Side-chain substitutions in a nanobody against a Flavobacterium tRNA_anti-like protein

The target was a tRNA_anti-like protein from Flavobacterium, or possibly one domain of it.

Target sequence: MKKSFKIGLIGLLLVAVAGYFGYRYVYHSERRDVQKEAAAFTLKALDLHQAFVANTEKANATYLEKATEVSGTVTATEGNQLILDEKVVCISQTPLTTKVGAKVTVKGRVIGYDDFLDEIKMDQCTLIP

Starting nanobody (VHH) sequence: EVQLVESGGGVVQPGGSLRLSCAASGFAIRKYYMYWYRQAAGIERELIAAILLDGRTAYVDSVKGRFTISRDNSENTMYLQMNSLRAEDTGLYYCAREDPDKVVLGGRTADIWGQGTLVTVSS

The site spanned several strands and nearby loops of the target. It mixed acidic residues (E78, E86, D114, E119) with hydrophobic ones (I83, I91, I111, F116, L117) and the basic K121. Numbering runs sequentially along each chain and follows no antibody scheme.

All structures and outcomes here came from computation, and none was measured at the bench. Each step compared one substitution in the nanobody with the current lead, which was initially the starting design.

1. R56Y replaced a CDR2 arginine that formed a salt bridge with target E119 and a hydrogen bond to the backbone of target E86. The variant came out far behind in the prediction and could not be placed reliably on the target. Tyrosine probably lacked the charge and reach to serve both partners.

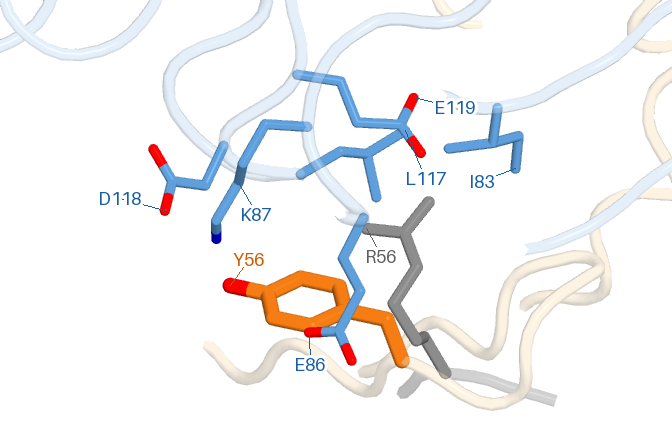
R56Y near target E86 and E119, with the old side chain in gray, the new one in orange and target residues in blue. In every panel, a dashed line is a polar contact in that particular model; a bond that most other predictions lack is treated as absent in the text.

2. L105P changed a CDR3 leucine that rested against target I111. It was predicted to be beneficial and entered the current lead. Proline only grazed I111, so direct contact did not explain the gain; its rigid ring may have steadied the loop.

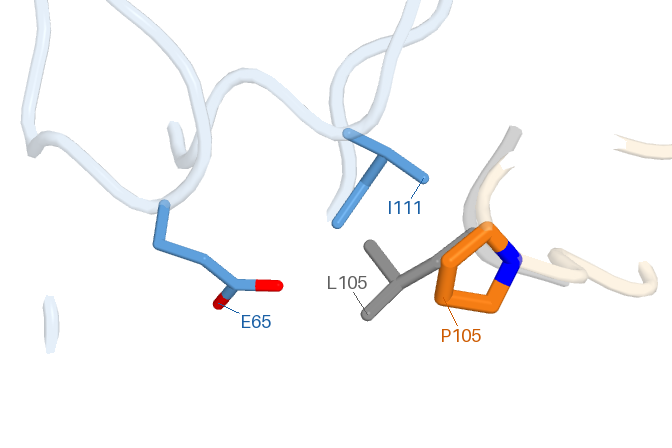
L105P with target E65 and I111.

3. In CDR1, Y33D replaced a tyrosine that lay against target L117 and E119 and hydrogen-bonded to the latter. The prediction put it behind the current lead. Aspartate brought a negative charge close to E119, and several contacts elsewhere shifted. Losing the ring and its hydrogen bond was the likely cost, perhaps along with repulsion.

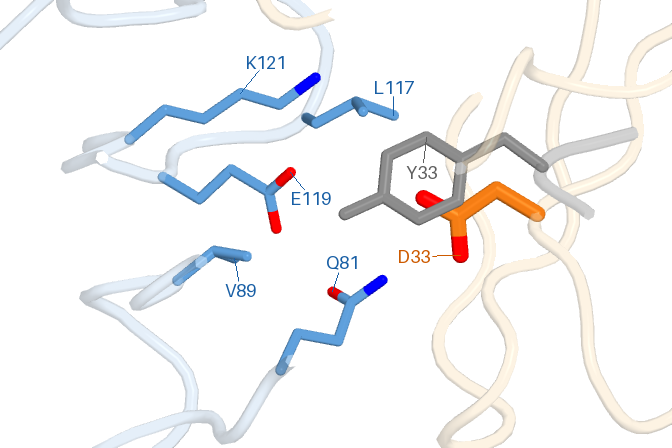
Y33D among target L117, E119 and K121.

4. A50R exchanged a CDR2 alanine that lightly brushed target F116 and L117. It was predicted to be strongly deleterious. No dependable complex emerged, plausibly because a long, charged side chain could not fit beside this hydrophobic pair.

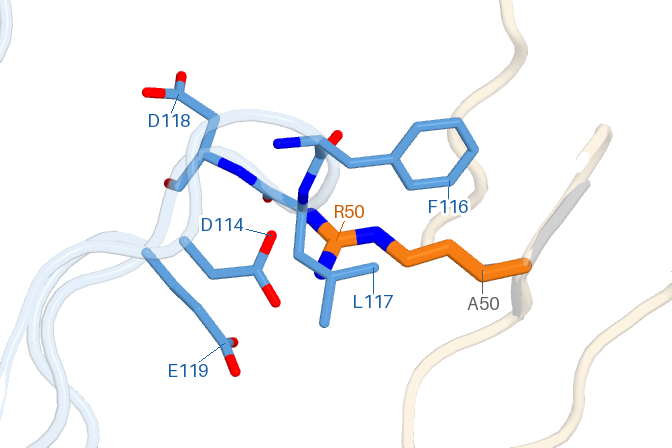
A50R laid onto the earlier design's pose, near target F116 and L117.

5. V103L lengthened a CDR3 side chain in contact with target I111. This variant fell behind in the prediction. Leucine met target I91 and K121 instead of I111, and binder A58 lost contact with target L117. The shorter, beta-branched valine seemed to fit this spot better.

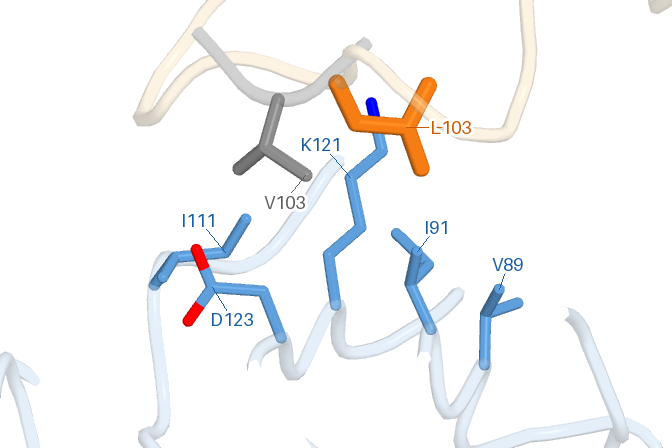
V103L with target I91, I111 and K121.

6. D54G removed a CDR2 side chain that sat against target A76 and I83. The predicted effect was deleterious. Glycine scarcely reached A76, while binder L53 and V103 lost their respective contacts with target E78 and I111. Less contact surface and a looser loop could both have contributed.

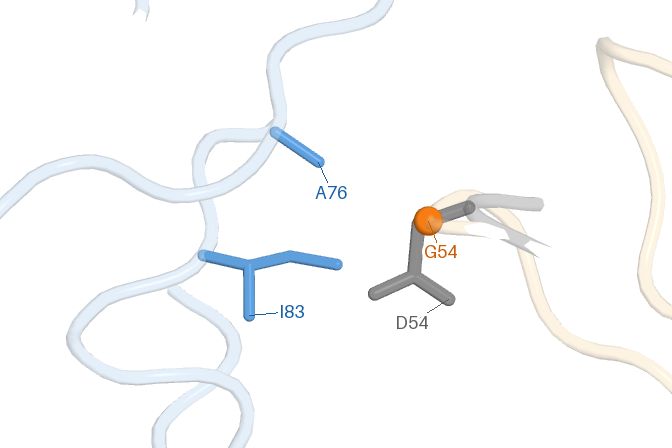
D54G beside target A76 and I83.

7. Y33W put a larger ring in place of the tyrosine that engaged target L117 and E119. It came out behind in the prediction. Tryptophan lay against target I91 and K121 instead, and although CDR3 gained some contacts, binder R56 lost its hydrogen bond to target E86. An aromatic ring alone was apparently insufficient.

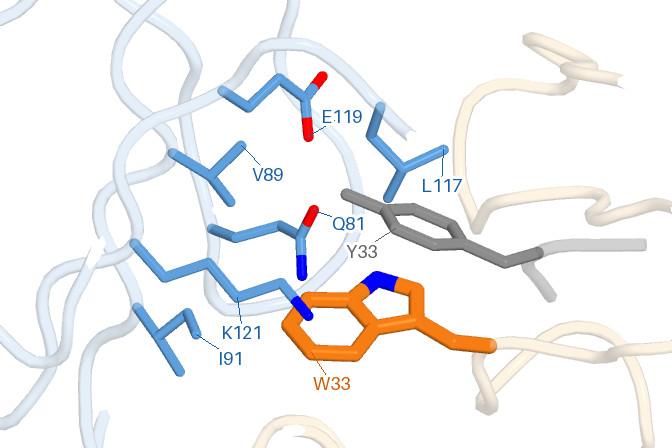
Y33W with target I91, L117, E119 and K121.

8. R108E reversed the charge of a CDR3 residue that formed a salt bridge with target D114. The prediction placed it far behind the current lead. Glutamate touched target L117 but also sat near D114, probably turning an attraction into a repulsion.

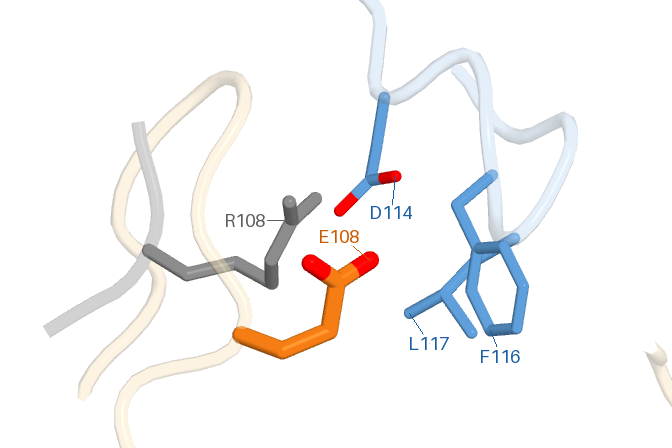
R108E near target D114, F116 and L117.

9. Y33K placed a positive charge where tyrosine had touched target L117 and hydrogen-bonded to target E119. A strongly deleterious effect was predicted. Lysine kept contact with L117 and formed a salt bridge with E119, but it also approached target K121, and several CDR2 contacts disappeared. With opposite target charges so close together, a neutral side chain may have been easier to accommodate.

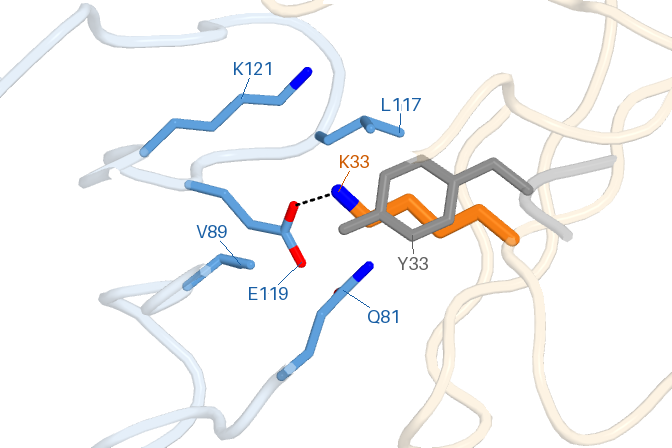
Y33K among target L117, E119 and K121.

10. Y59V shrank a CDR2 residue that made only glancing contact with target F116. The variant came out behind in the prediction. Valine was just as marginal there, but binder D54 lost contact with target A76, as did binder A58 with target L117. The ring may have supported the shape of CDR2.

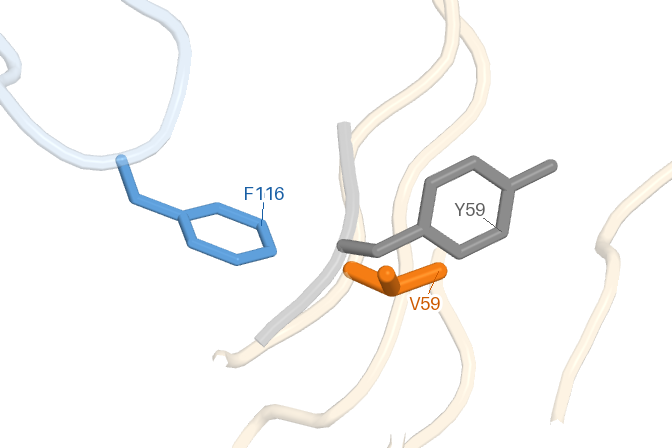
Y59V beside target F116.

11. R56T substituted a short polar residue for the arginine linking target E86 and E119. It was predicted to be highly deleterious, and the nanobody's placement became uncertain. Like tyrosine, threonine offered a hydroxyl but no charge, suggesting that the long, positive side chain mattered.

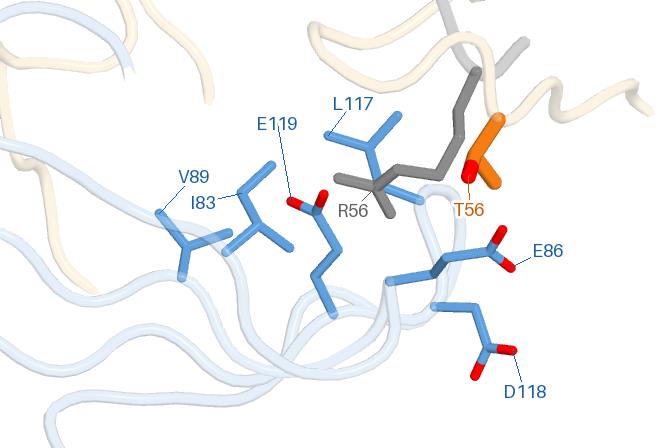
R56T near target E86 and E119.

12. L53F enlarged a CDR2 residue lying against target E78 and Q81. It came out ahead in the prediction and joined L105P in the current lead. Phenylalanine kept both contacts and reached target I83, probably covering the strand surface more fully. Elsewhere some contacts were lost, but binder K31 met target E78 and binder E98 formed a salt bridge with target K121.

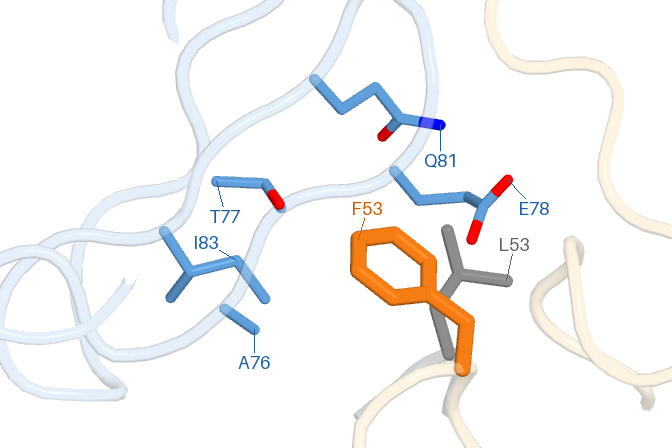
L53F with target E78, Q81 and I83.

13. Y33A reduced the tyrosine against target L117 and E119 to a methyl side chain. In the prediction it fell far behind. Alanine made no lasting contact with the target, and extra contacts from binder F53 did not compensate. Together, the variants at this position suggested a need for both tyrosine's shape and its hydroxyl.

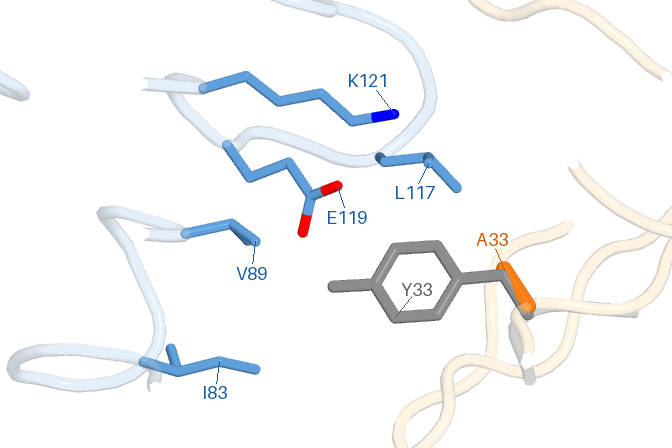
Y33A with target L117, E119 and K121.

14. Y59W enlarged the ring that skimmed target F116. The substitution was predicted to be neutral, and the current lead kept its tyrosine. Tryptophan likewise hardly met F116. Set beside the valine result, this suggested that either large aromatic residue could support CDR2.

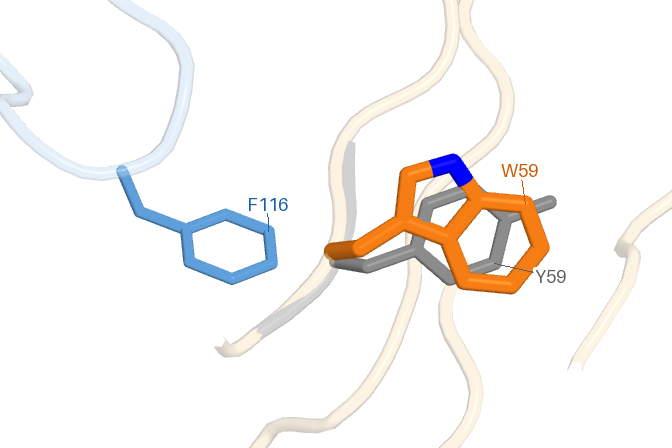
Y59W beside target F116.

15. A110I added bulk at a CDR3 position with no persistent target contact. It was predicted to be beneficial and was carried into the current lead. Isoleucine also stayed off the target, but binder V103 gained contact with target I91, and binder P105 with target I111. The benefit was probably indirect, through the positioning of CDR3.

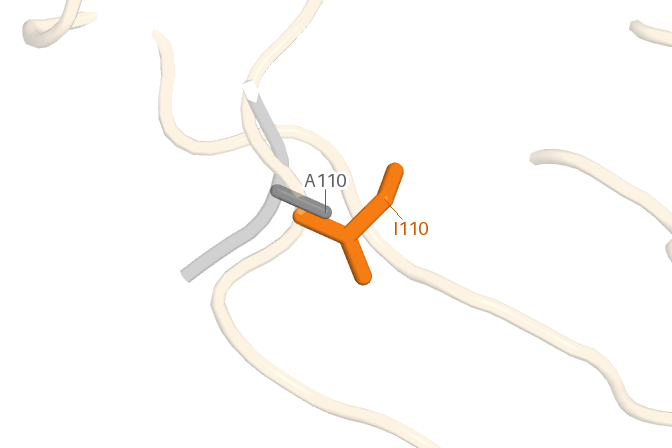
A110I, with no target residue close enough to be drawn.

16. K31L replaced a CDR1 lysine that leaned on target E78. The prediction left this variant behind the current lead. Leucine still touched E78, and binder D54 gained contact with target I83. Lysine's charge may have suited the acidic surroundings even without a salt bridge.

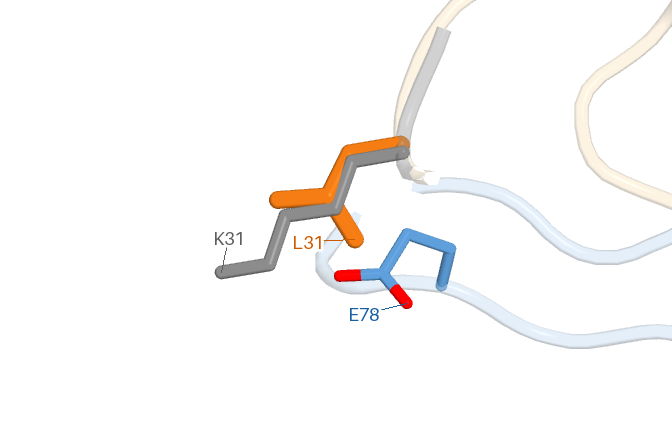
K31L beside target E78.

The best design in the series carried L105P, L53F and A110I. It came out far ahead of the starting design in the prediction, and its interface was modelled with confidence.

Final nanobody sequence: EVQLVESGGGVVQPGGSLRLSCAASGFAIRKYYMYWYRQAAGIERELIAAILFDGRTAYVDSVKGRFTISRDNSENTMYLQMNSLRAEDTGLYYCAREDPDKVVPGGRTIDIWGQGTLVTVSS

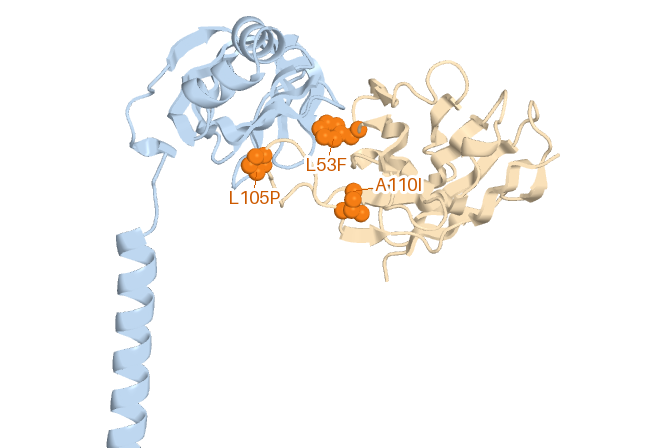
The whole final complex, with the target in pale blue, the binder in pale orange and the side chains that differ from the start as orange spheres.

Against this target, the predictions favored three anchors on the binder: arginine at 56 for target E86 and E119, arginine at 108 for target D114, and tyrosine at 33 for target L117 and E119. Around these, they preferred phenylalanine at binder position 53 across target E78, Q81 and I83, along with aspartate at 54, lysine at 31 and a compact valine at 103. Binder L47, A50, L52, A58 and V60 formed a hydrophobic surface for target F116 and L117, although only position 50 was varied. Positions with little or no direct contact also counted, with proline favored at 105, isoleucine at 110 and an aromatic residue at 59.

The predictions argued against replacing any anchor, especially with a residue that put like charges together at target D114, E119 or K121. They also disfavored a long, charged side chain at binder position 50, glycine at 54, valine at 59 and leucine at 31 or 103.